# Mutational analysis of a nanobody against a bacterial SCP orthologue domain

The site on this target, a bacterial SCP orthologue domain-containing protein from Actinomycetes, posed a problem of mixed chemistry. Alanines and leucines on its helices and loops offered small hydrophobic surfaces, interspersed with charged side chains and exposed backbone groups that are costly to bury without a polar partner. The binder was a 121-residue nanobody (VHH).

Target sequence: MPVRLRPADPDDVAEALERLAAGAEERADLRLLVKHFLAVLDQRAPGASVEVRVPPYAAVQVIPGVRHTRGTPPAVVETDGATWIALATGALTWAEAEDAGRVSASGQRADLGPHLPLT

Starting nanobody: QWQLVESGGGLVQAGGSLRLSCTASGRTFSNGAIGWYRQTAGNEREWVAFIIGGGRAFYADSVKGRFTISRDNAKNTVYLQMNSLKPEDTAVYYCARPTSVIGSVDNVLYWGQGTPVTVSS

The predicted pose of the binder on its target:
């Protein structure tokens, strides 16, 4: 089984968010925050019914599936790092991200709204 | 449609305090992020503070230790308590609904109308 992402140290998360808020958009901070919040989602809603992709940083499969069938592909959610972090922190709601075209979602279970924010 | 309405601006002497309020009409803030920005004369708007879901706050370096952002979800209101005011804090202050935690005017979904603050020396 692949190794699951785990949440980052809270102080590191705090410092990365502070730098972003100040406008310092460092790639290492985006990667840390994307991986952190994907790990939090995985802990809160473990499963494989939805694949959440945040290129180039990470992807995870999450959320319990109803009556898993072999060979059934997961629903897919894809968004960039800044958008994922905005959704996870509540700076942007799922509905707002959909309306703005900032998420690509396919499949009937590809609505992350009930799981957001992750803070 | 959403409207964000700021209040509490005015004239104050250096070293003084003001509390700004931002109230949304038509919808609740819920766990959404709200920010304060300001525009000094001759300059573009700049980020001042955010409050995100869970109540965590972030501040620009220029205001850290002097300003405090808070929220009262029951009143659908966000406050900016501004202490130890300096003439450099003179600006029009805007409440905003951001689209990102990255502090930039380009990352704002809705702006309020603004409330002017003047800090005299």

All structures and outcomes reported here came from prediction rather than measurement. Residues are numbered sequentially along each chain, not by an antibody scheme.

In the starting model, the nanobody's CDR1 lay against target Gly90 and Ala91. CDR2 and the adjoining framework covered the target helix around Ala14 to Ala22, while CDR3 reached both that helix and target Leu92, Glu96 and Arg102. Each candidate was made from, and compared with, the best design so far, termed the baseline.

## 1. G32R

For predicted binding to the target, G32R was inconsequential, and it was not kept. Gly32 in CDR1 had only grazed target Gly90, whereas the arginine rested against target Thr93. Small contacts elsewhere were both gained and lost, so the longer side chain appeared to be accommodated without net benefit.

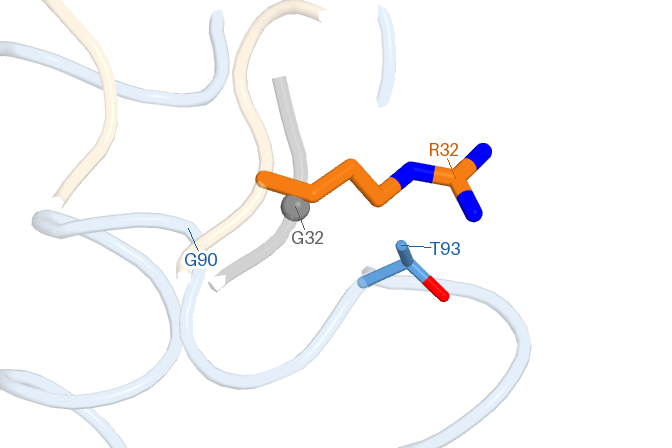
G32R beside target Gly90 and Thr93, with the old side chain in gray, the new one in orange and target residues in blue. These views use one predicted model apiece and draw its polar contacts as dashes; the text counts only contacts that most of the models share.

## 2. G103P

The modelled interface after G103P was plausibly as stable as before, and the baseline stood. Gly103 in CDR3 had formed backbone hydrogen bonds with target Leu20 and Ala21. Proline, which has no amide hydrogen, replaced these with packing against Ala21, and binder Val101 also lost its bond to that residue. New contacts from binder Arg97 and Pro98 to the target's Gly90–Ala91 segment may have compensated.

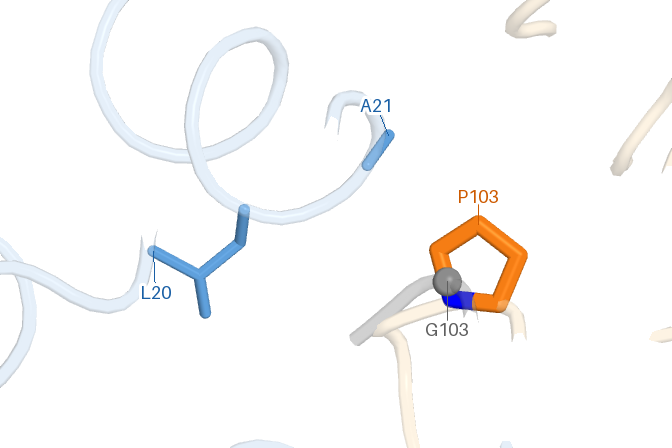
G103P with target Leu20 and Ala21.

## 3. I102P

I102P yielded a binder predicted to grip the target far less firmly than the baseline, and it was discarded. Ile102 in CDR3 had lain against target Leu20 and Glu25, but the mutant could not be placed reliably on the target. Proline may have distorted the loop between binder Val101 and Gly103, both of which had bonded to the target backbone.

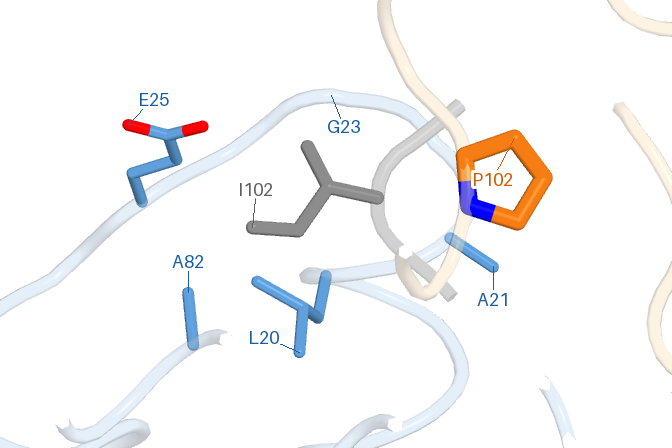
I102P with target Leu20, Ala21, Gly23, Glu25 and Ala82.

## 4. G53V

G53V probably made no real difference to computed affinity and was not carried forward. Valine at this CDR2 position preserved the backbone hydrogen bond to target Thr119, added one to the backbone of target Thr89 and touched target Pro117. There was evidently room for a side chain, although the added contacts did not translate into a gain.

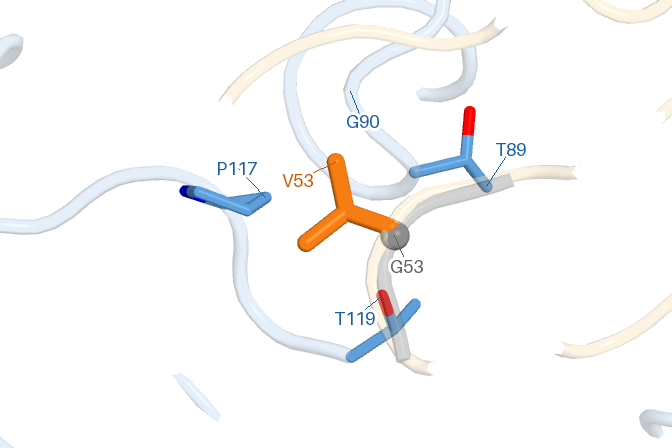
G53V with target Thr89, Gly90, Pro117 and Thr119.

## 5. F50W/R56K/F58Y/G103A

With F50W/R56K/F58Y/G103A, predicted affinity was greatly diminished versus the baseline, and the set was rejected. In CDR2, Trp50 kept contact with target Ala21 and reached Ala91, while Tyr58 covered the same helical residues as phenylalanine had. Lys56, however, lost the arginine's packing and hydrogen bond to target Ala14, and Ala103 in CDR3 lost the backbone bonds to target Leu20 and Ala21. These losses may have contributed, but no single mutation could be blamed, particularly as proline had been tolerated at position 103.

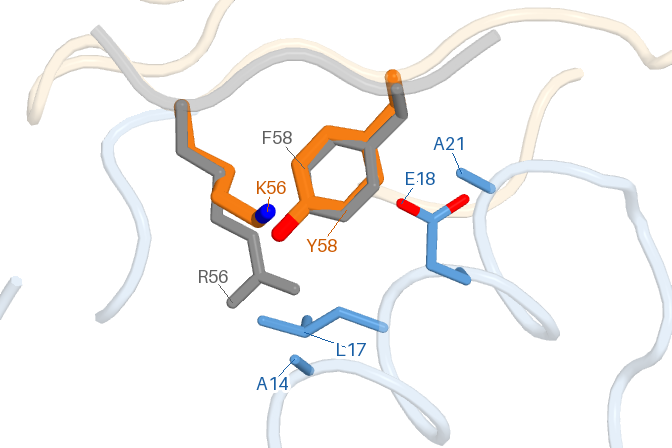
F58Y and R56K with target Ala14, Leu17, Glu18 and Ala21.

## 6. I102M

For modelled binding, I102M was harmful, so isoleucine stayed. Methionine met the same target residues, Leu20 and Glu25, but neighboring binder Val101 lost its backbone hydrogen bond with target Ala21. That bond had also disappeared without penalty in G103P, so the contacts did not fully explain the decline.

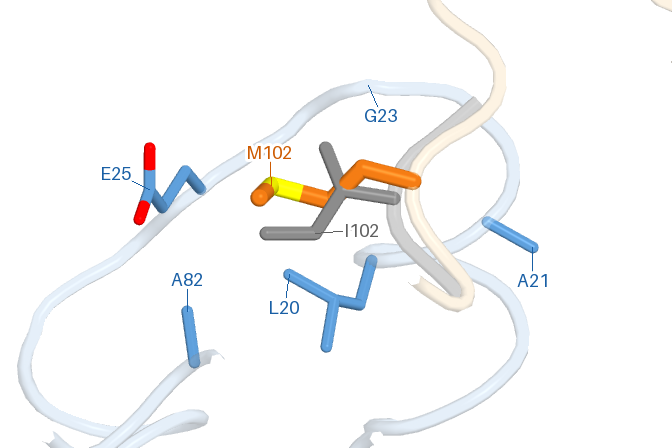
I102M with target Leu20, Ala21, Gly23, Glu25 and Ala82.

## 7. F58K

The interface after F58K was predicted to be far less stable, and the mutation was dropped. Phe58 in CDR2 had spanned Leu17, Glu18 and Ala21 on one face of the target helix. With lysine, no dependable binding arrangement emerged. Although lysine could in principle pair with Glu18, a flexible charged chain was probably a poor substitute for a broad ring on this largely nonpolar patch.

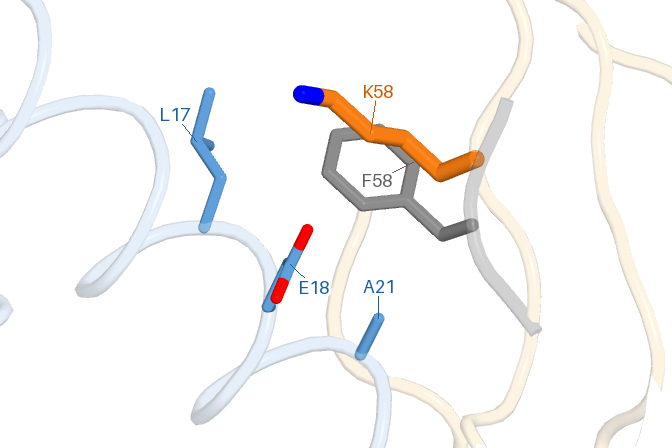
F58K with target Leu17, Glu18 and Ala21.

## 8. F58N

F58N gave a binder expected to hold the target much less firmly, and the baseline was unchanged. Asparagine still reached target Ala21 but no longer covered Leu17 or Glu18. Together with the lysine result, this suggested that position 58 needed both size and hydrophobic surface.

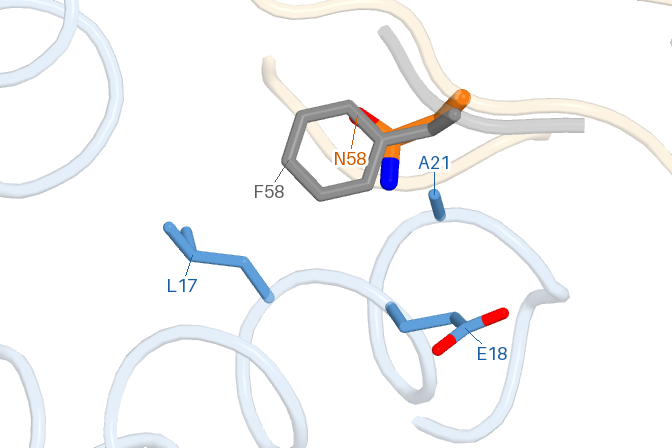
F58N with target Leu17, Glu18 and Ala21.

## 9. G53P

The prediction for G53P was a probable gain in affinity, and this candidate became the baseline. Proline gave up the glycine's backbone hydrogen bond to target Thr119 and settled against target Gly90. In CDR1, Ala33 gained a backbone hydrogen bond with target Ala91. Because valine had been neutral here, the benefit may have come from proline's restriction of the CDR2 backbone more than from added bulk.

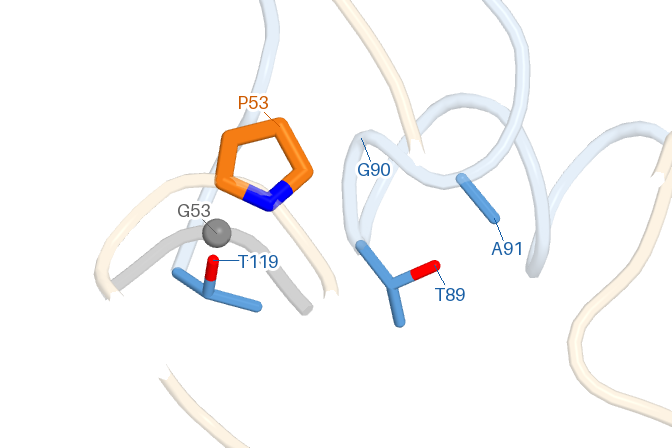
G53P with target Thr89, Gly90, Ala91 and Thr119.

## 10. R27K/N31T/F58E/G103W

Computed affinity fell sharply with R27K/N31T/F58E/G103W, and none of these mutations was kept. In the baseline's CDR1, Arg27 had made no persistent target contact and Asn31 only a marginal one, whereas binder Phe58 and Gly103 had engaged the target helix. The mutant complex was too uncertain to interpret. Replacing the ring at position 58 with a negative charge near target Glu18 was a likely cause, although the bulk of Trp103 may also have mattered.

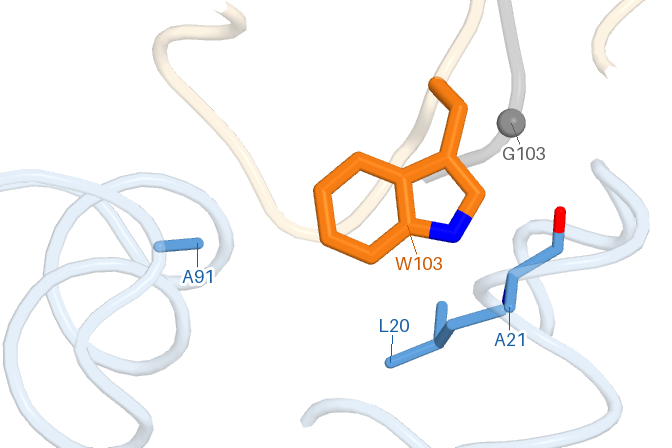
G103W with target Leu20, Ala21 and Ala91.

## 11. N31E/S100G/I102S/L109A

For predicted binding, N31E/S100G/I102S/L109A was beneficial, and the whole set joined G53P in the baseline. Glu31 in CDR1 turned a glancing contact with target Thr93 into closer packing. In CDR3, Gly100 stayed at the margin of target Ala86 and Ala91, Ser102 only brushed target Leu20 and Glu25 where isoleucine had packed, and Ala109 lost contact with target Glu96. Binder Arg97 also lost a hydrogen bond to the backbone of target Ala91. Since contacts were mostly removed, they did not explain the improvement, and no mutation could be credited individually.

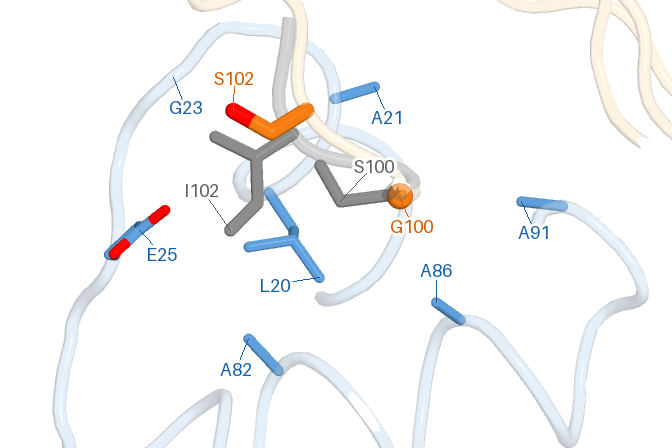
I102S and S100G with target Leu20, Ala21, Gly23, Glu25, Ala82, Ala86 and Ala91.

## 12. G32F

The modelled interface after G32F was plausibly less stable, and glycine was retained. In this baseline, binder Gly32 formed a backbone hydrogen bond with target Gly90, which phenylalanine exchanged for contact with target Thr93. Target Ala91 also lost its backbone bond with binder Ala33 and its contact with binder Ile52, although it regained the bond from binder Arg97. The earlier, neutral G32R had been made before these CDR1 backbone bonds were present, which may explain why a large side chain was costly only now.

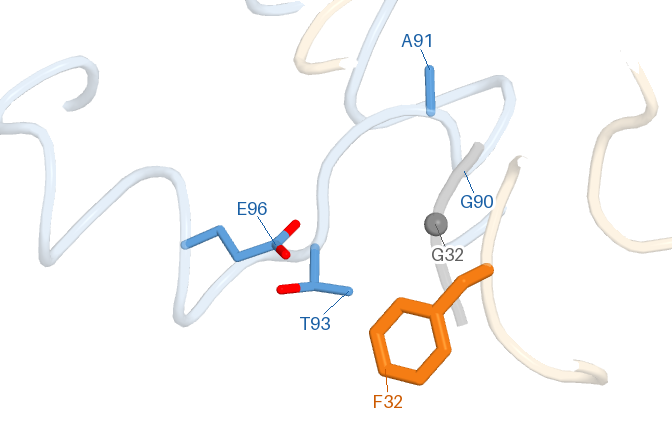
G32F with target Gly90, Ala91, Thr93 and Glu96.

## 13. E31Q/G32H/A33Q/V101I

E31Q/G32H/A33Q/V101I produced a binder predicted to grip far less firmly, and it was set aside. In CDR1, His32 lost the backbone bond to target Gly90 and took over the contact with target Thr93 from position 31. Gln33 bonded to target Thr89, and its backbone partner shifted from Ala91 to Gly90. In CDR3, Ile101 met target Leu17, Leu20 and Ile85 in place of Ala21 and Thr89.

Binder Ile52 and Pro53 gained some contacts, but Arg56 lost a salt bridge with target Glu18, and Phe58 parted from target Ala21. The larger side chains may collectively have shifted how the nanobody sat on the site.

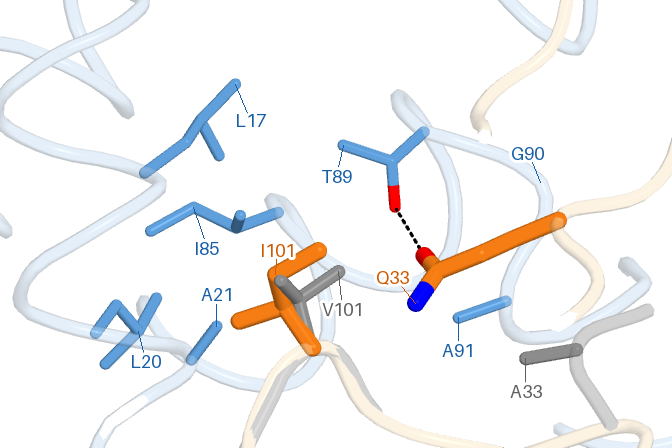
V101I and A33Q with target Leu17, Leu20, Ala21, Ile85, Thr89, Gly90 and Ala91.

## 14. P98L

P98L was computed to be a probable gain in affinity and was adopted into the baseline. Both proline and leucine at this CDR3 position only skimmed target Ala91, and binder Ile52 lost its contact with that residue. Direct contacts therefore offered no explanation, although releasing the proline constraint may have let CDR3 adopt a more favorable shape.

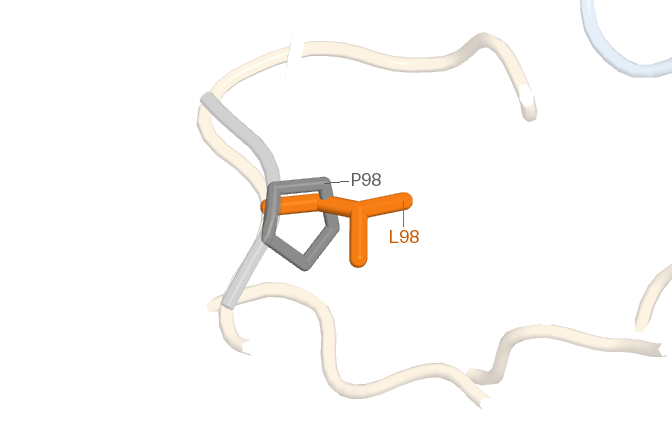
P98L, with no target residue near enough to be drawn.

## 15. T99I

With T99I, predicted affinity remained about that of the baseline, and the mutation was not adopted. Isoleucine in CDR3 kept the packing against target Leu92 and the backbone hydrogen bond to target Arg102, but lost the threonine side chain's bond to that arginine. The hydroxyl thus appeared dispensable when another β-branched residue took its place.

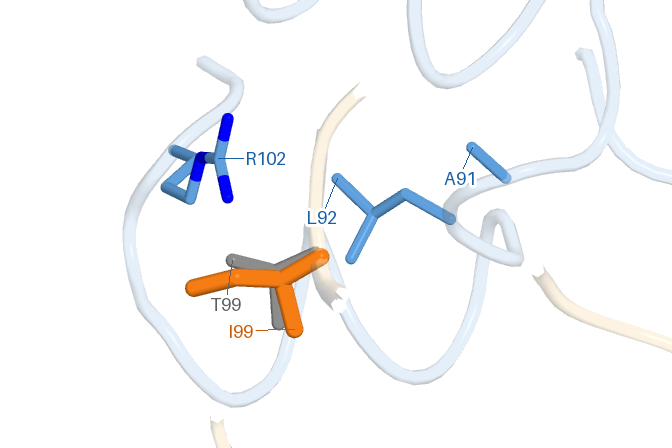
T99I with target Ala91, Leu92 and Arg102.

## 16. P53Y/A57T/L98I/S102R

For computed binding, P53Y/A57T/L98I/S102R was harmful, and the baseline was kept. Tyr53 in CDR2 reached target Pro117 as well as Gly90, while Arg102 in CDR3 lay against target Leu20 and formed a salt bridge with target Glu25. Binder positions 57 and 98 remained peripheral, and binder Arg56 moved from target Ala14 to Leu17. The added contacts did not account for the decline. Removing Pro53 and Leu98, each beneficial when introduced, may have outweighed them, but the effects were not separated.

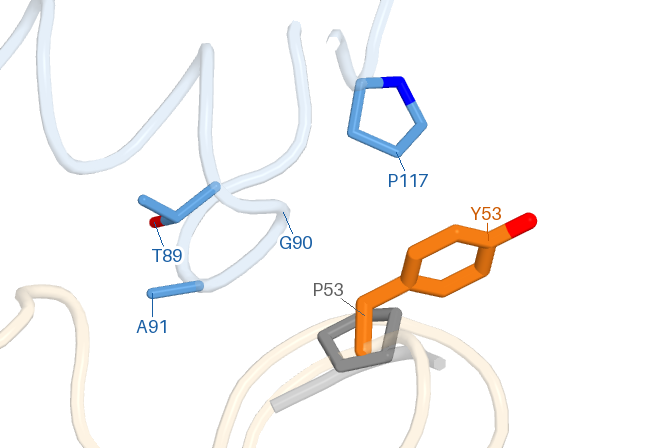
P53Y with target Thr89, Gly90, Ala91 and Pro117.

## Final design and target preferences

The best design carried N31E/G53P/P98L/S100G/I102S/L109A. It was predicted to bind far better than the starting nanobody, and its interface was modelled with confidence.

Final sequence: QWQLVESGGGLVQAGGSLRLSCTASGRTFSEGAIGWYRQTAGNEREWVAFIIPGGRAFYADSVKGRFTISRDNAKNTVYLQMNSLKPEDTAVYYCARLTGVSGSVDNVAYWGQGTPVTVSS

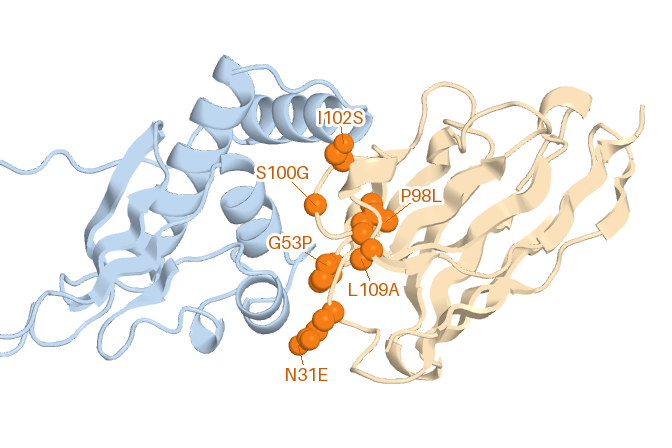
The whole final complex, with the target in pale blue, the binder in pale orange and side chains that differ from the start as orange spheres.

The predictions favored hydrophobic coverage of the target helix combined with close backbone pairing along the target loop. On the helix, the clearest preference was for a large nonpolar ring at binder position 58, over target Leu17, Glu18 and Ala21. Binder Trp47, Phe50 and the Gly103 backbone also met Ala21, and Arg56 lay against target Ala14. Along the loop, the small binder residues Gly32 and Ala33 paired with target Gly90 and Ala91, supported by a rigid Pro53 and flanked by Glu31 on target Thr93.

In CDR3, Arg97 supplied a positive charge for target Glu96, Val101 rested on target Thr89, and either threonine or isoleucine at position 99 suited target Leu92 and Arg102. Leucine was preferred to proline at binder position 98, whereas Glu31, Gly100, Ser102 and Ala109 were supported only as a group.

The predictions disfavored lysine or asparagine at binder position 58, proline or methionine at 102, and a bulky ring at 32 once its backbone had paired with the target. Additional side-chain contacts alone were not a reliable route to better predicted binding.